Our target was a head-tail connector protein, with this sequence: MAETELLDDVKEFMKIDGDEENVTVKSLVMAAKPFIYSKTNYRFDYFKDLEGKPMENAQALLALKMLCLHWYENREPVGSGELIAMSLNSMIIHLQIEYGGFDYAAI

We began with this antibody Fv: VH: QVQLVQSGAEVKKPGASVKVSCKASGYNFTNYTMHWVRQAPGQGLEWVGWIALNVRPMFYAQKFRGRVTMTRDTSISTAYMELSRLRSDDTAVYYCARVDDLDDSLVMDYWGRGTLVTVSS VL: QAVLTQPPSVSGAPGQRVTISCTGSSSNIGDDYDVHWYQQLPGTAPKLLIYGNNKRPSGVPDRFSGSKSGTSASLAITGLQAEDEADYYCQSADHDSPTMVFGGGTQLTVL

Structure prediction before any mutation:
């Protein structure tokens, strides 16, 4: 998914209209990708389709959008021991099972 | 015309707290995030964290988590950074910087002049 | 300390070309993160110089240019002038430091 398509997808999920909050949403996406990687070993922007465009796992995309929405609505800093919704935790666990042993350095 | 005006220098003892302000003018304050970056004397730049200016999300570097609090008051276009339990190695100039989206790059396009915080016994 | 490595100092004569390197790793520059450059004149705040690897904001002369390759980036300054004497910082993102990482800075001296 191209960068512009991802931003629009995240904004649509978060029910954000217009461009006034693009800096905030992009900042949340930038934080969400490494957070998911650190918890699951799933790496955004690694997997590509036949045209060389990012082809992301559907649960990883949903987890990213839910995490961005969570931080957008939350009054506490990202990563400060915050409570995460049960559905987000379930997706994190599923991604850990699927990607936890994946070796990005393998030929 | 974009301006970020920071509060004046502070001298603090170890264990105290400091709250630095950054007042913005010349642009729509809430459309951007505010980052805080510090520079110890003779040293390089060190990122502290950021705060969104129309909603509540904020993000602190792990080194400062638990000691830093970032807030804003949109009615006066002002961002704040508070650092608690100060140590002598917190002596630095603390900058606020606006982050903008320039051609799909998030960059610090305007900086405040800095606030010197000195921590000494 | 700094995630991105820069030489501590470089020097050049007026009119000459200098380059400043910024070496990262696969977790930052090598993970396709953009590199930005800031100029800090003595006694002043940093100022955006180059963004998006190679783009100049309005008001920055074209004698300043940037490039990125692999895990490294470079800032080039041609036609060196006395007022270019400053500290230069590269900045990127890192997937272990989710928003911002800075290089250690390079002091440019104009001889």
């Amino acid at each position: 998914m191209a960068e512009t398509e991802l931003l629009d997808d995240v904004k649509e999920f978060m029910k954000i209209d217009g461009d006034e909050e693009n800096v905030t949403v992009k900042s949340l996406v930038m934080a969400a990708k490494p957070f998911i990687y650190s918890k699951t070993n799933y790496r955004f922007d690694y997997f590509k389709d036949l045209e060389g465009k990012p082809m992301e796992n559907a649960q990883a995309l949903l987890a990213l959008k839910m995490l961005c929405l969570h931080w957008y609505e939350n009054r506490e800093p990202v990563g400060s021991g915050e409570l995460i919704a049960m559905s987000l935790n379930s997706m994190i666990i599923h991604l850990q099972i699927e990607y936890g042993g994946f070796d990005y350095a393998a030929i | 015309q974009v301006q970020l005006v920071q509060s004046g220098a502070e001298v603090k003892k170890p264990g105290a707290s400091v709250k630095v302000s950054c007042k913005a003018s010349g642009y729509n304050f809430t459309n951007y995030t505010m980052h805080w970056v510090r520079q110890a004397p003779g040293q390089g730049l060190e990122w502290v964290g950021w705060i969104a200016l129309n909603v509540r999300p904020m993000f602190y570097a792990q080194k400062f988590r638990g000691r830093v609090t970032m807030t804003r008051d949109t009615s006066i276009s002002t961002a704040y950074m508070e650092l608690s339990r100060l140590r002598s190695d917190d002596t630095a100039v603390y900058y606020c910087a606006r982050v903008d989206d320039l051609d799909d790059s998030l960059v610090m396009d305007y900086w405040g002049r800095g606030t010197l915080v000195t921590v000494s016994s | 300390q700094a995630v991105l490595t820069q030489p501590p100092s470089v020097s050049g004569a007026p009119g000459q070309r200098v380059t400043i390197s910024c070496t990262g790793s696969s977790s930052n520059i090598g993970d396709d993160y953009d590199v930005h450059w800031y100029q800090q004149l003595p006694g002043t705040a940093p100022k955006l110089l180059i963004y998006g690897n190679n783009k100049r904001p309005s008001g920055v002369p074209d004698r300043f240019s940037g490039s990125k390759s692999g895990t490294s980036a470079s800032l080039a300054i041609t036609g060196l002038q006395a007022e270019d004497e400053a500290d230069y910082y590269c900045q990127s993102a890192d997937h272990d430091s989710p928003t911002m990482v800075f290089g250690g800075g390079t002091q440019l001296t104009v001889l």

Every structure here was predicted, and every statement about binding was inferred from those models, without any measurement. Numbering runs sequentially along each chain. I'll label antibody residues heavy or light; all others belong to the target.

Let's see how the starting design sat. Heavy CDR-H3 lay against a target helix, with heavy D101 and D104 forming salt bridges to K26. Heavy CDR-H2 reached from that helix to the loop around P77 and V78. The light chain met P34, Y37 and R43. This design was our first running best.

## Candidate 1

We started with L to W at heavy position 106 and D to Y at light position 31. The leucine had rested against V23, K26, S27 and M30, and the aspartate had paired with R43. The prediction flagged a possible large affinity loss. No reliable pose emerged, but tryptophan may have crowded the helix, and tyrosine could not supply a salt bridge.

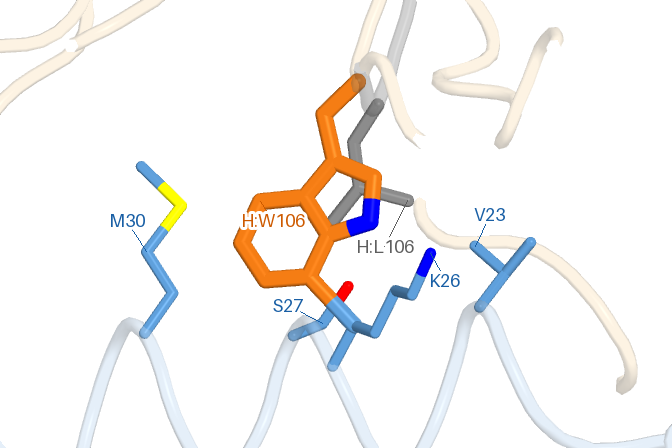
Heavy L to W at position 106 beside V23, K26, S27 and M30, with the old side chain gray, the new orange and target residues blue. Only one of the repeated predictions is pictured each time, with dashes for its possible hydrogen bonds; only those that persist from model to model count as bonds in the text.

## Candidate 2

Next came heavy P to W at position 57, D to I at 101 and D to Q at 104. The proline had touched L28 and Y72, and both aspartates had paired with K26. Incorporating these was predicted to reduce affinity sharply. The antibody could not be placed with confidence; removing both charges beside K26 was one plausible cause, tryptophan's bulk another.

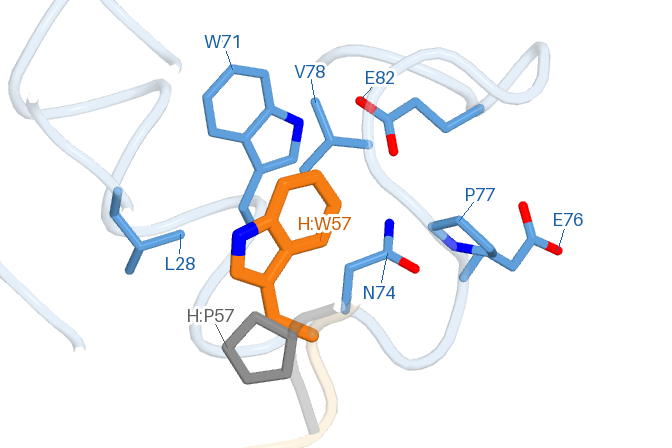
Heavy P to W at position 57, overlaid on the earlier pose near L28, W71 and E82.

## Candidate 3

This candidate combined heavy N to F at position 54, F to R at 59 and D to N at 101. The asparagine had grazed E21 and T24, the phenylalanine had covered A31 and V78, and the aspartate had engaged K26. Relative to the running best, these greatly weakened the modelled association. The pose was uncertain, though a charge on a nonpolar patch and a missing salt bridge could both have hurt.

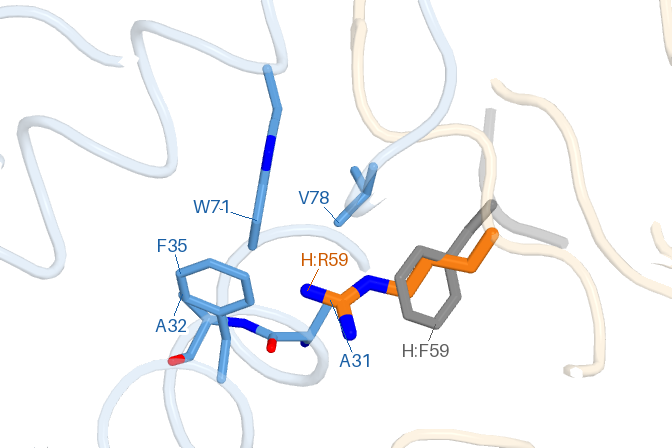
Heavy F to R at position 59, overlaid on the earlier pose near A31, F35 and V78.

## Candidate 4

Here we had only L to F at heavy position 106, where leucine lay among V23, K26, S27 and M30. Against the running best, this was predicted to leave a poorer binder. It gave no dependable pose. Taken with the tryptophan candidate, it suggested that this spot suited a flexible aliphatic side chain better than a rigid ring.

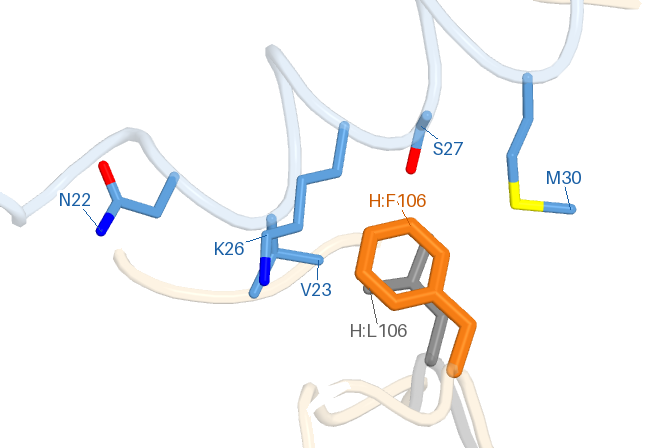
Heavy L to F at position 106 beside V23, K26, S27 and M30.

## Candidate 5

Now consider M to P at heavy position 58. Methionine had leaned on P77 while its backbone hydrogen-bonded to that of V78. The antibody was now expected to bind less readily. Its placement was unresolved, but proline lacks an amide hydrogen and restricts the backbone, so it may have disrupted that pairing.

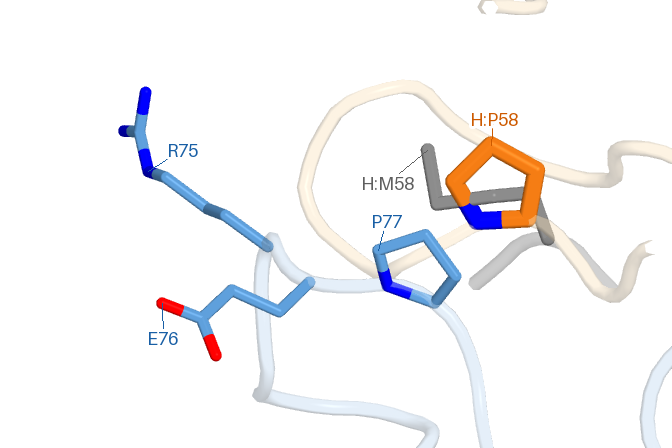
Heavy M to P at position 58, overlaid on the earlier pose near R75, E76 and P77.

## Candidate 6

Heavy Y to L at position 32 came with heavy D to M at 100 and D to T at 101. The first two sites had only brushed V23; the third had paired with K26. The prediction flagged a possible affinity loss. Without a trustworthy pose, I can only suspect the missing salt bridge.

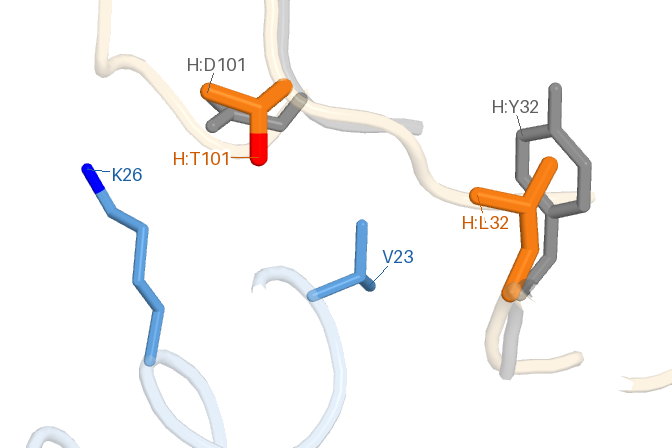
Heavy D to T at position 101 and Y to L at 32, with V23 and K26.

## Candidate 7

What about T to H at heavy position 33, where threonine sat against V23? Incorporating it was predicted to reduce affinity greatly, so the starting design remained the running best. No convincing pose emerged; perhaps the ring was too large so close to the helix.

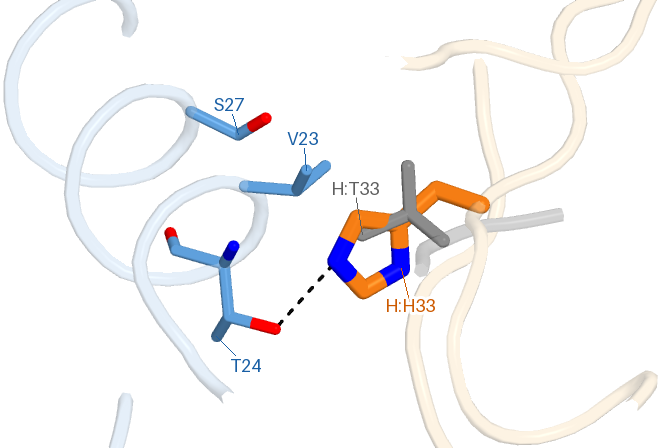
Heavy T to H at position 33 beside V23, T24 and S27.

## Candidate 8

Next were heavy V to I at position 55 and P to K at 57. Both old residues had touched Y72, and the proline also L28. Relative to the running best, the pair greatly strengthened the modelled association, and both were carried forward.

Isoleucine reached T24 as well as Y72, while lysine lay against W71 and formed a salt bridge with E82. Heavy N54 gained packing and a hydrogen bond with T24, and heavy R56 eased away from R75. Lysine's hydrocarbon stem and charged tip probably suited this aromatic and acidic site, though neither substitution was tested alone.

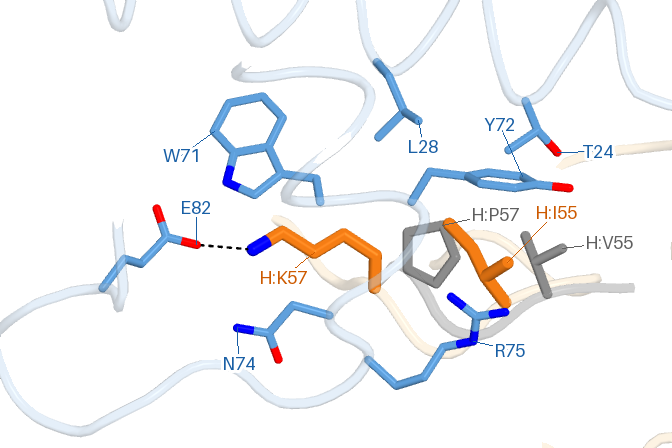
Heavy P to K at position 57 and V to I at 55, with T24, W71, Y72 and E82.

## Candidate 9

Then came R to G at heavy position 56, whose arginine now only skimmed R75. Against the running best, this was predicted to make a better binder, and it was kept. Glycine also made little contact, but heavy K57 settled against R75. Removing a positive charge near the target's arginine may have relieved repulsion, and glycine may have let the loop adjust.

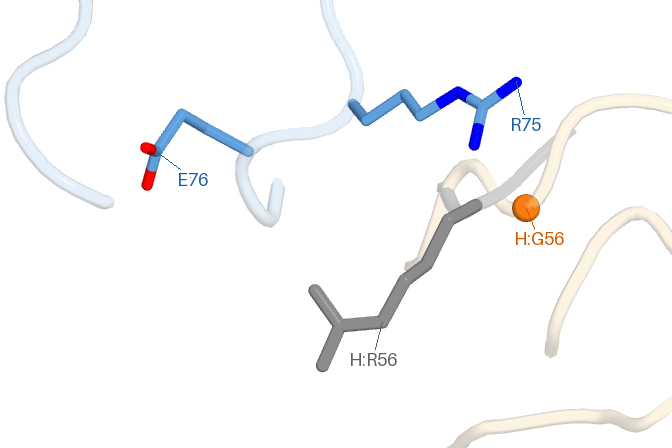
Heavy R to G at position 56 near R75 and E76.

## Candidate 10

We returned to heavy position 55 with I to A. Isoleucine had contacted T24 and Y72, with a backbone hydrogen bond to R75. The antibody was now expected to bind far less readily.

Alanine retained only Y72. Heavy N54 traded its hold on T24 for contact with E21, and heavy K57 lost its packing against R75. The larger side chain apparently filled space and supported its neighbours.

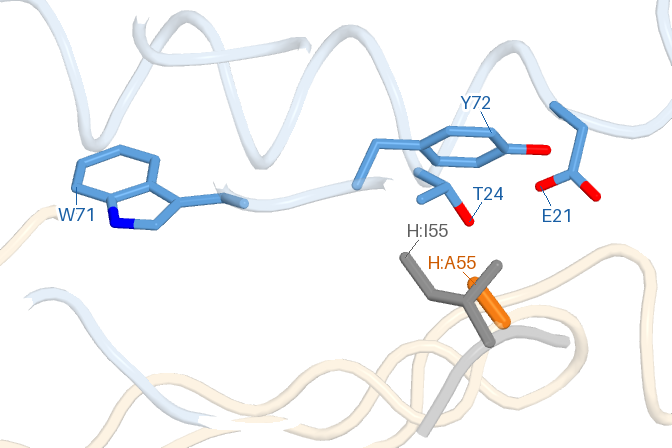
Heavy I to A at position 55 with E21, T24, W71 and Y72.

## Candidate 11

This one joined heavy N to H at position 31, K to L at 57 and D to A at 100. The asparagine had touched E20, and the aspartate had grazed V23. The lysine had lain against W71 and R75, paired with E82, and hydrogen-bonded to the backbones of N74 and E76. The prediction flagged a possible affinity loss.

Histidine and alanine kept the old contacts. Leucine touched L28, W71, R75 and V78 but made none of lysine's polar bonds, and heavy I55 slipped off T24. Extra packing probably could not replace those bonds, although the other substitutions might have contributed.

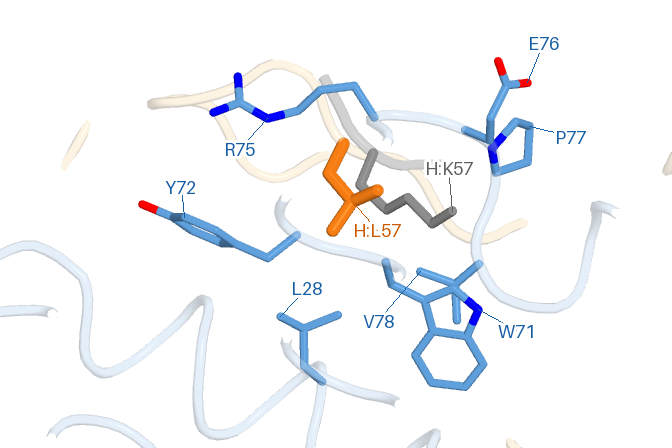
Heavy K to L at position 57 among L28, W71, R75 and V78.

## Candidate 12

D to T at heavy position 101 now came with Y to D at light position 33. The aspartate had paired with K26; the tyrosine had no consistent target contact. Incorporating both was predicted to reduce affinity severely. The pose was unreliable, and the lost salt bridge was again a suspect, though the light substitution could have mattered too.

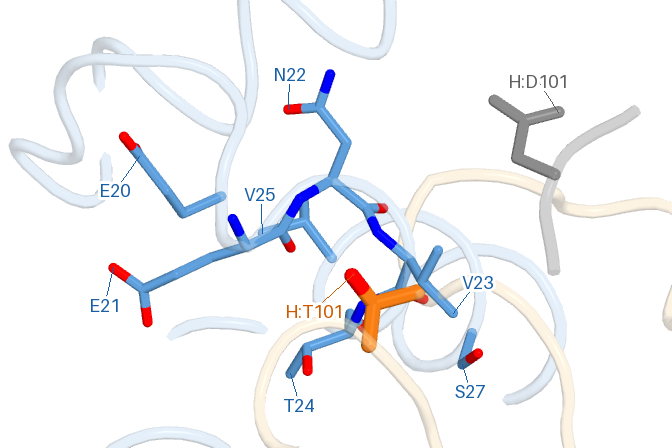
Heavy D to T at position 101, overlaid on the earlier pose near N22, V23 and T24.

## Candidate 13

Here were heavy T to A at position 33, heavy A to L at 52 and light T to E at 99. The old residues had touched V23, brushed T24 and touched A31, respectively. Relative to the running best, these left the modelled association about the same, and they were not kept.

Leucine reached T24, S27 and L28, and heavy K57 and L106 gained contacts. However, alanine scarcely met V23, and both light E99 and heavy F59 lost their hold on A31. Gains and losses may have cancelled.

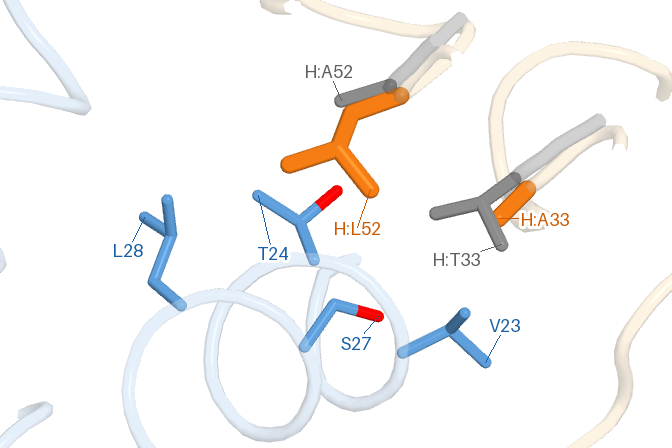
Heavy A to L at position 52 and T to A at 33, with V23, T24, S27 and L28.

## Candidate 14

Next we had heavy M to F at position 58, heavy D to G at 101 and light D to L at 96. The methionine had engaged P77 and V78, and the heavy aspartate K26; the light aspartate had grazed Y37. Against the running best, this was predicted to leave a much poorer binder.

Phenylalanine preserved methionine's contacts and leucine packed against Y37, but glycine hardly reached V23 or K26. Other contacts came and went, with heavy Y60 leaving P77. The missing K26 salt bridge seemed the likeliest cost.

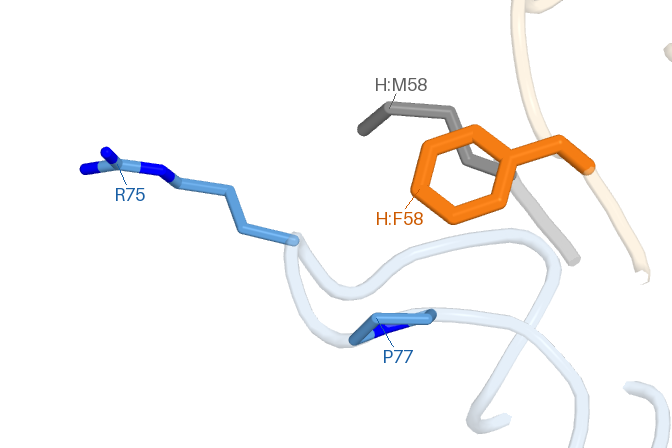
Heavy M to F at position 58 beside R75 and P77.

## Candidate 15

This candidate carried heavy T to S at position 30, G to A at 56 and D to Y at 100. These sites had only brushed E20, R75 and V23, respectively. The antibody was now expected to bind far less readily.

Serine and tyrosine found no lasting contact, and alanine still skimmed R75, which explained little. Heavy Y32 gained V23, but heavy N54 and I55 lost packing against T24, so an unfavourable loop shift was possible.

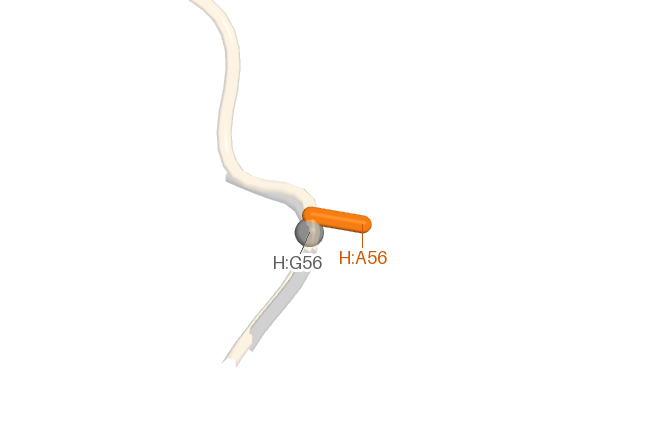
Heavy G to A at position 56, with no target residue close enough to draw.

## Candidate 16

Heavy V to L at position 99 came with light A to F at 93 and light M to Y at 100. The valine had grazed V23 and the alanine M30, while the methionine had no stable target contact. The prediction flagged a possible affinity gain, and all three were kept.

Leucine only brushed V23 and S27, but light F93 covered M30 and P34, and light Y100 also met M30. The rings probably buried an underused hydrophobic patch, though no substitution was isolated.

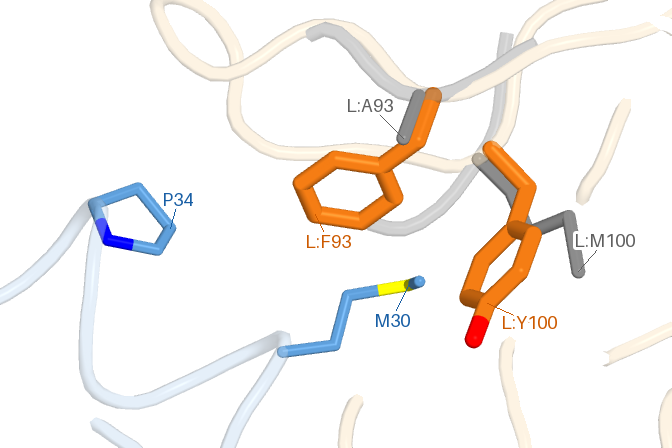
Light A to F at position 93 and M to Y at 100, with M30 and P34.

## What this target wanted

That candidate was the overall best, predicted to bind far better than the start. It carried heavy I55, G56, K57 and L99, with light F93 and Y100: VH: QVQLVQSGAEVKKPGASVKVSCKASGYNFTNYTMHWVRQAPGQGLEWVGWIALNIGKMFYAQKFRGRVTMTRDTSISTAYMELSRLRSDDTAVYYCARLDDLDDSLVMDYWGRGTLVTVSS VL: QAVLTQPPSVSGAPGQRVTISCTGSSSNIGDDYDVHWYQQLPGTAPKLLIYGNNKRPSGVPDRFSGSKSGTSASLAITGLQAEDEADYYCQSFDHDSPTYVFGGGTQLTVL

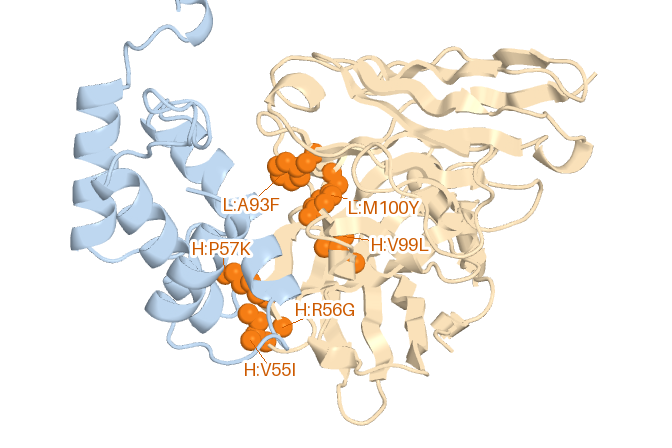
The whole final complex, with the target pale blue, the antibody pale orange and side chains differing from the start as orange spheres.

So what should you take away? Along the target's helix, the predictions favored acidic heavy D101 and D104 facing K26, leucine at heavy 106, a small residue at heavy 33, and aromatics at light 93 and 100 over M30. Light D31 kept its salt bridge with R43.

In CDR-H2, they favored a substantial aliphatic side chain at heavy 55 between T24 and Y72, glycine at heavy 56 near R75, and lysine at heavy 57, reaching past W71 to E82. The best design also preserved the backbone bond from heavy 58 to V78, and hydrophobic heavy F59 over A31 and V78.

They argued against rings at heavy 33 and 106, alanine at heavy 55 and proline at heavy 58. Every candidate that replaced heavy D101 also fared worse. That residue was never changed alone, but the predictions consistently favored keeping its negative charge beside K26.